# Minibinder variants against a DUF4878 domain-containing protein

This site on a DUF4878 domain-containing protein from a Deltaproteobacteria bacterium mixes greasy and charged surfaces. Methionines, aromatic rings and a hydrophobic loop lie close to several acidic side chains, so a binder has to cover nonpolar surface while leaving the charges with water or a suitable partner.

Target sequence: MTRLRTLAVLATALTTIAAATIARAASTPEDTVRQYLKAMQDQKYDQAYKQISKAMAGGKDAEAWAKEQKYMMQTADVKIFKFDVYPAKVEGETAKVPNILSSQDKFLNQLGADEYELYTLVKENGDWRINQQEQVDKSDQAKWFTKKAS

The starting minibinder, 76 residues long: QSTLPILSRAELEALSTKDLLAYLVAFTAGDDDPFVRRAVARIKRAFRADPGDRRVKDAIVQYTLFAQHKERERRA

Backbone model:
Amino acid sequence: MTRLRTLAVLATALTTIAAATIARAASTPEDTVRQYLKAMQDQKYDQAYKQISKAMAGGKDAEAWAKEQKYMMQTADVKIFKFDVYPAKVEGETAKVPNILSSQDKFLNQLGADEYELYTLVKENGDWRINQQEQVDKSDQAKWFTKKAS
Amino acid sequence: QSTLPILSRAELEALSTKDLLAYLVAFTAGDDDPFVRRAVARIKRAFRADPGDRRVKDAIVQYTLFAQHKERERRA
């Protein structure tokens, strides 16, 4: 009786420690955007879906969203060459993440043009999710694009 | 989610470039997809730079057809 109760208590304690360890693995807002853009660059739309909010997905599930993204990216011949994610501004459960994107598609065929982007992230169930993307006007670029020291 | 009517390619091509851009902006106003947002922003820049460029109108037609395809599938 006594030794079996001792083993059960230790098993419970180990479970509690493991749960706390898992909780500390959550991605930063910056890494959420990096993971999204890397997945889009690599045409891994199922992985990109994990980084977006329900609203940004338009209520679609992973399969439907990925099929639509594949259709658009392939038909427009989208190529993402490079992205450079800048430090987030976090206010509570909302974050703003700046990015410089180098990409093209076949319709305007604009090679090498940089896009100055701002992602708005929200928390869904404790995870940062991309909820909106917009362009940053030239007049606002200095506000968001301070070069990182490291 | 757009409430605007879906137009045929012929109807889109019959619009002026300015009216076609206004339609695209309105049709996509509720779509948070970064491809859509980026495409609309690129088109606005290209239109401002040269409103009479036929390639700009052709691009707007193509992006609008993509947006309409998304909407038809959502309505279905």
């Amino acid at each position: 009786m006594t030794r079996l109760r001792t083993l059960a208590v230790l098993a419970t304690a180990l479970t509690t420690i493991a749960a706390a360890t898992i909780a500390r693995a959550a991605s930063t807002p910056e890494d959420t955007v990096r993971q999204y853009l890397k997945a889009m660059q690599d045409q891994k739309y199922d992985q990109a879906y994990k980084q977006i909010s329900k609203a940004m997905a338009g209520g679609k599930d992973a399969e439907a969203w990925a099929k639509e993204q594949k259709y658009m990216m392939q038909t427009a011949d989208v190529k993402i060459f490079k992205f450079d994610v800048y430090p987030a501004k976090v206010e509570g459960e909302t974050a703003k993440v700046p990015n410089i994107l180098s990409s093209q598609d076949k319709f305007l065929n604009q090679l090498g043009a940089d896009e100055y982007e701002l992602y708005t992230l929200v928390k869904e169930n404790g995870d940062w999710r991309i909820n909106q993307q917009e362009q940053v006007d030239k007049s606002d670029q200095a506000k968001w694009f301070t070069k990182k020291a490291s | 989610q757009s409430t605007l009517p879906i137009l045929s390619r012929a109807e889109l091509e019959a619009l002026s470039t300015k009216d076609l851009l206004a339609y695209l902006v309105a049709f996509t106003a509720g779509d948070d997809d970064p491809f859509v947002r980026r495409a609309v922003a690129r088109i606005k820049r290209a239109f401002r730079a040269d409103p009479g460029d036929r390639r700009v109108k052709d691009a707007i037609v193509q992006y609008t057809l993509f947006a309409q395809h998304k909407e038809r599938e959502r309505r279905a």

Nothing here has been assayed; all structures and effects on binding are a model's predictions.

The binder meets the target through helix 3, the loop before it, and helix 4. Each mutant is compared with the parent sequence, meaning the best design up to that point, and an edit is carried forward only if predicted affinity increases.

## The loop before helix 3 and the middle of helix 4

The first mutant changes D to R at position 32, where the binder's aspartate only grazes target A55, M56 and N131. Predicted affinity increases, and R32 enters the parent sequence. The arginine lies against A55 and M56 and hydrogen bonds to the backbone of N131. It probably helps by supplying reach and a hydrogen bond donor, both of which aspartate lacks.

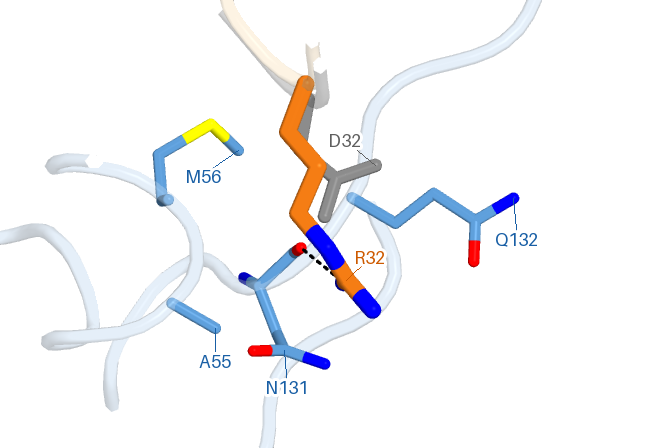
D to R at position 32 near target A55, M56 and N131, with the old side chain gray, the new one orange and target residues blue. Here and below, any dashes link polar atoms that lie close in one sampled model; the description keeps to bonds found in a majority of the models.

In helix 4, Y to R at position 63 replaces a ring that rests on target F107. Predicted affinity is essentially unchanged. The arginine merely brushes target M72, which suggests that the ring's contact is dispensable in this parent sequence.

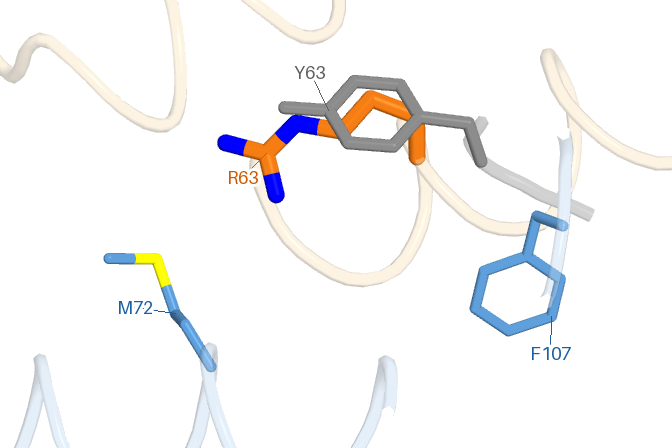
Y to R at position 63, with target M72 and F107.

Binder D33 hydrogen bonds to target Q69 and sits near the like charge of target E68. With D to N at position 33, predicted affinity decreases. The asparagine keeps the hydrogen bond and adds contact with target M72. Removing a repulsion would ordinarily help, so the contacts do not explain this result.

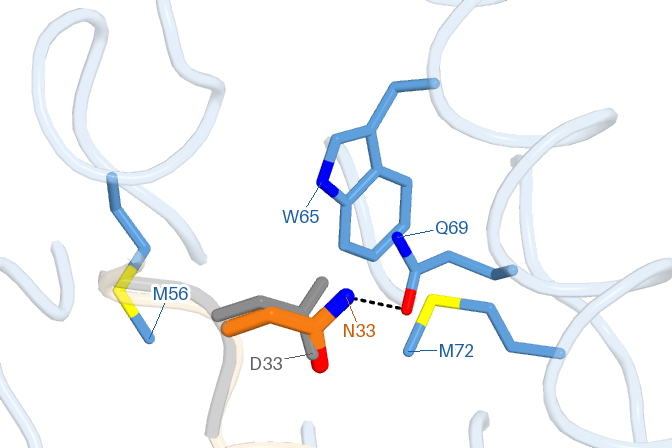
D to N at position 33, among target M56, W65, Q69 and M72.

## The acidic patch and the edges of the interface

The edit R to F at position 42 removes an arginine that hydrogen bonds to target S103 and forms salt bridges with target D105 and E115. Predicted affinity holds steady. The phenylalanine settles against target L108 and Q110, and this packing may offset the lost polar interactions.

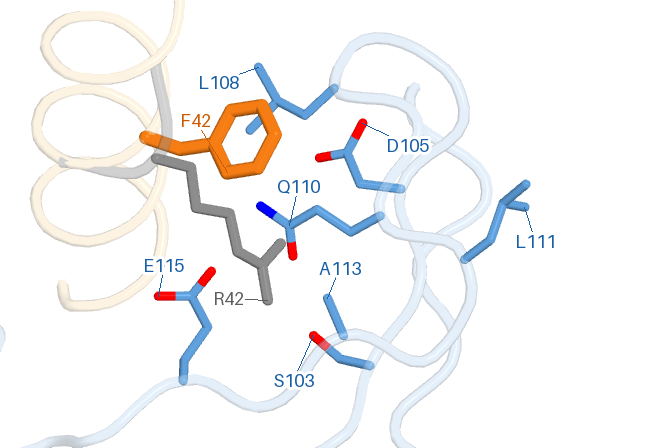
R to F at position 42, with target S103, D105, L108, Q110 and E115.

Binder R55 has no lasting contact with the target. Changing R to N at position 55 leaves predicted affinity about where it was. The asparagine skims target F107, while binder F66 loses its contact with that ring. Position 55 seems too peripheral to matter much.

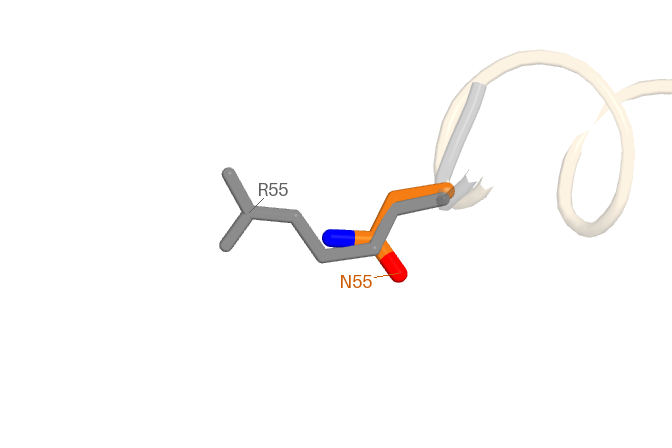
R to N at position 55, with the old binder laid onto the new pose and no target residue near enough to draw.

Farther along helix 4, H to L at position 69 alters a residue that leans on target Y71. There is no appreciable shift in predicted affinity. Leucine meets the same tyrosine, so the contact apparently does not depend on histidine's polar ring.

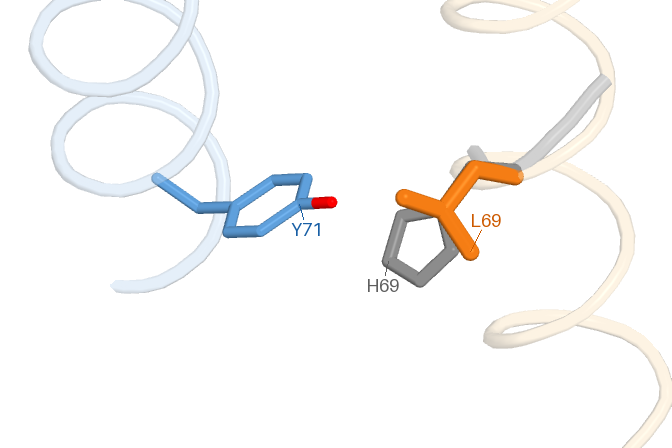
H to L at position 69, beside target Y71.

The next mutant carries A to R at position 39, where the alanine makes no consistent contact with the target. Predicted affinity stays level. The new arginine forms a salt bridge with target D105, but binder R42 loses its own bridge to that residue. One partner has probably just displaced another.

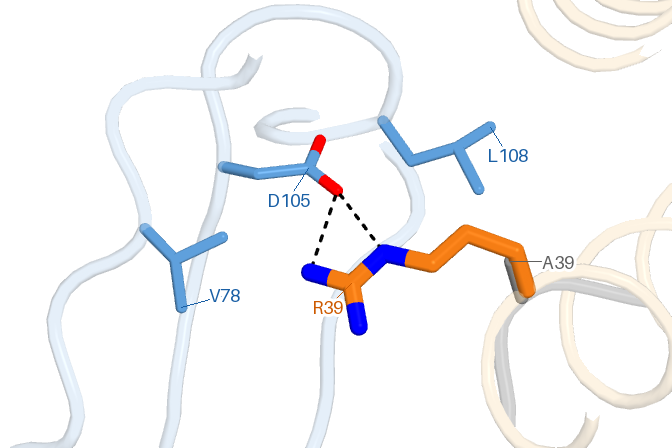
A to R at position 39, with target V78, D105 and L108.

Binder A41 touches target Q135. After A to E at position 41, predicted affinity is much the same. Glutamate also touches Q135 but finds no salt bridge, which may be why its charge adds little. Binder R32 gains a hydrogen bond to target N131 here, as it does in the mutants at positions 39 and 42, without evident benefit.

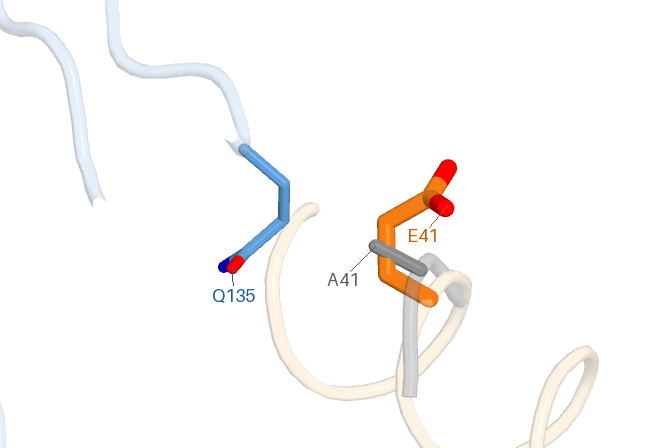
A to E at position 41, beside target Q135.

## Around the target's methionines and hydrophobic loop

The edit R to W at position 32 replaces the arginine that covers target A55 and M56 and bonds to the backbone of target N131. Predicted affinity decreases. Tryptophan finds no stable hold on the target, and binder F66 loses contact with target F107. The rigid ring probably cannot follow the path of the flexible arginine.

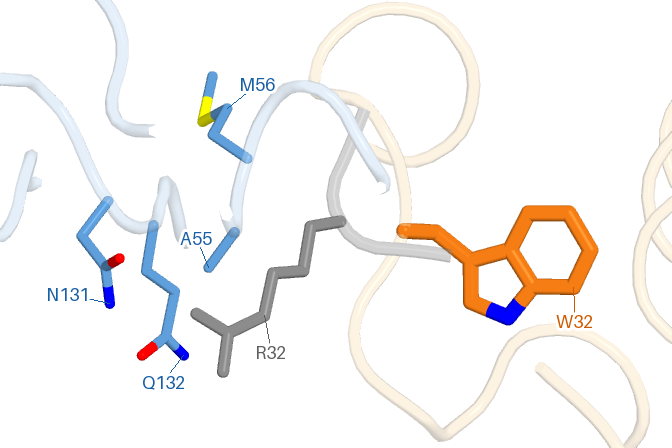
R to W at position 32, with target A55, M56, N131 and Q132.

In helix 3, I to A at position 43 shortens a side chain that sits against target L108. Predicted affinity increases, and the edit is carried forward. Alanine itself hardly reaches L108, but binder R42 now contacts target N109, and binder Y63 presses against target D105 and hydrogen bonds to the L108 backbone. Removing bulk may let this target loop settle closer to the binder.

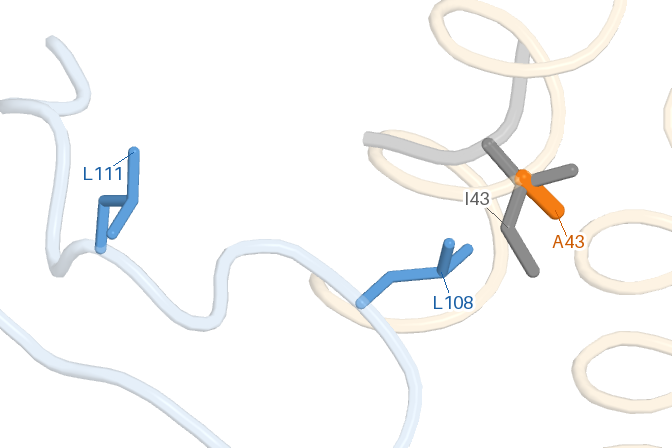
I to A at position 43, with target L108 and L111.

Binder F66 contacts target Y71, T75, A76 and F107. On changing F to I at position 66, predicted affinity increases, so I66 joins R32 and A43 in the parent sequence. Isoleucine nestles against target M72 and T75. Although it spans less of the target, its compact, branched shape may fit this helix surface better.

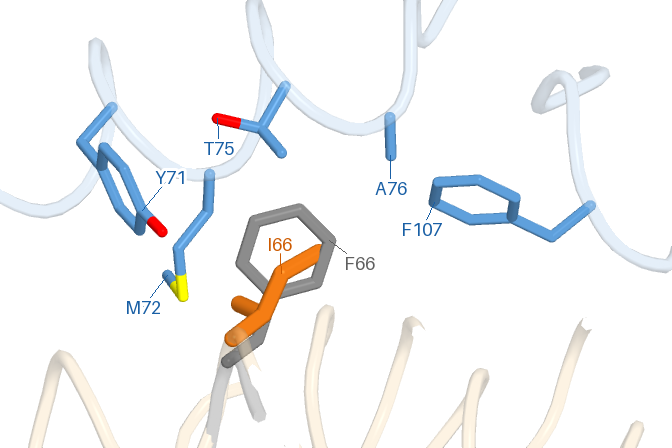
F to I at position 66, among target Y71, M72, T75, A76 and F107.

Back in the binder's loop, R to K at position 32 again replaces the arginine that engages target A55, M56 and N131. Predicted affinity remains comparable. Lysine reproduces both the packing and the backbone hydrogen bond. Taken with aspartate and tryptophan, this suggests that the position favors a long, flexible chain ending in a positively charged donor.

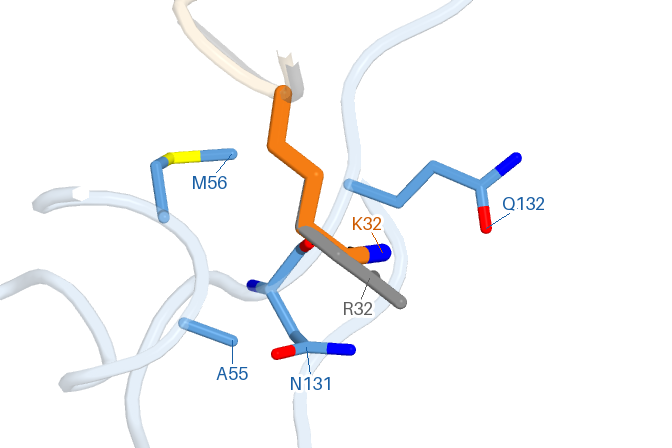
R to K at position 32, with target A55, M56, N131 and Q132.

The edit A to S at position 59 adds a hydroxyl to a side chain lying against target F107 and L108. It makes little difference to predicted affinity. Serine keeps both contacts, although binder Y63 loses its packing with target D105. Either small residue appears to fit.

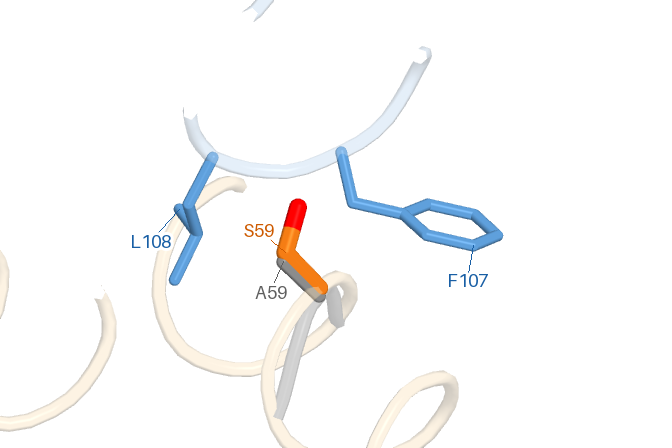
A to S at position 59, beside target F107 and L108.

Binder F35 occupies a hydrophobic patch formed by target M72, M73, A76 and V78. With F to S at position 35, predicted affinity is roughly unchanged. Serine makes only glancing contact with target M40, Q69, M72 and M73. Binder P34 gains contact with target Y36, while binder Y63 loses its bond to the backbone of target L108. These shifts do not clearly explain why losing the ring is tolerated.

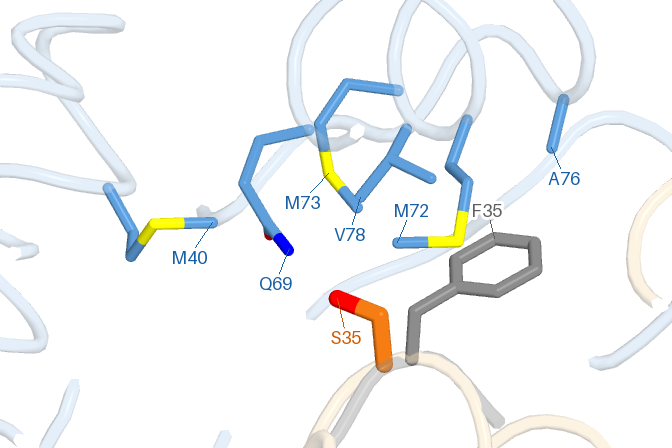
F to S at position 35, among target M40, Q69, M72, M73, A76 and V78.

## The polar contacts of helix 4

Changing K to Q at position 70 neutralizes a residue that lies along target E68 and forms a salt bridge with it. Predicted affinity stays about the same. Glutamine contacts target E68 and M72 without the bridge, so either the charge pair contributes little or the packing makes up for it.

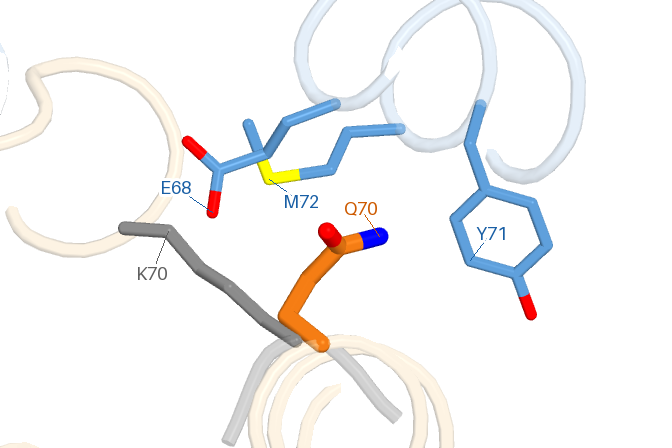
K to Q at position 70, with target E68, Y71 and M72.

Binder Y63 now contacts target D105, F107 and L108, with hydrogen bonds to D105 and the L108 backbone. The edit Y to F at position 63 removes its hydroxyl, and predicted affinity is effectively unaltered. The ring keeps its neighbors but loses the hydrogen bonds, and binder A46 loses contact with L108. Those bonds may do little more than repay the cost of taking the hydroxyl out of water.

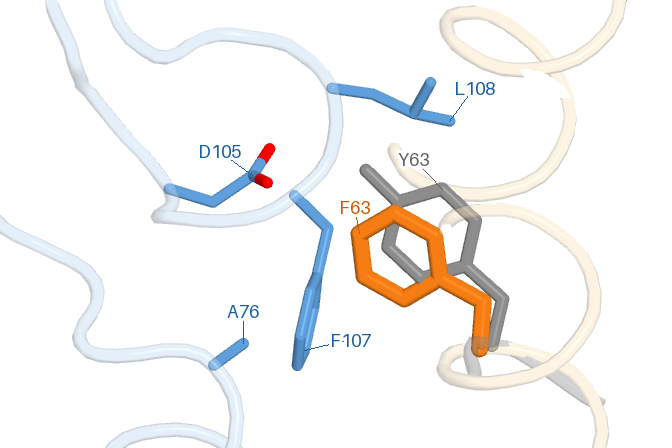
Y to F at position 63, with target A76, D105, F107 and L108.

## The whole interface

The best design combines D to R at position 32, I to A at position 43 and F to I at position 66. Its predicted affinity is far higher than that of the start, and its interface is modelled with confidence.

Final sequence: QSTLPILSRAELEALSTKDLLAYLVAFTAGDRDPFVRRAVARAKRAFRADPGDRRVKDAIVQYTLIAQHKERERRA

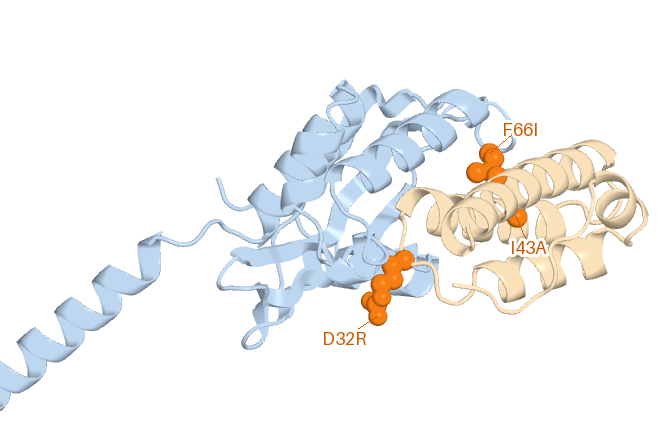
The final complex, with the target pale blue, the binder pale orange and the side chains that differ from the start as orange spheres.

The predictions favor arginine or lysine at binder position 32 to reach the backbone of target N131, a small residue at 43 beside target L108, and a compact hydrophobic residue at 66 against target M72 and T75. At position 33 they prefer aspartate to asparagine.

In the modelled interface, binder R38, R42 and R45 pair with the acidic patch of target D105, E115 and E117. Binder P34 and F35 cover the target's methionines, while binder A46, A59, Q62 and Y63 line target F107 and L108. Positions 35, 42 and 63 each tolerate a very different side chain, so extensive contact does not make a residue essential. Positions 34, 38, 45, 46 and 62 are untested.

The predictions argue against a short acid or a bulky aromatic at binder position 32, and against the larger isoleucine at 43 and phenylalanine at 66. They also give no reason to add a positive charge that competes for a target acid already paired.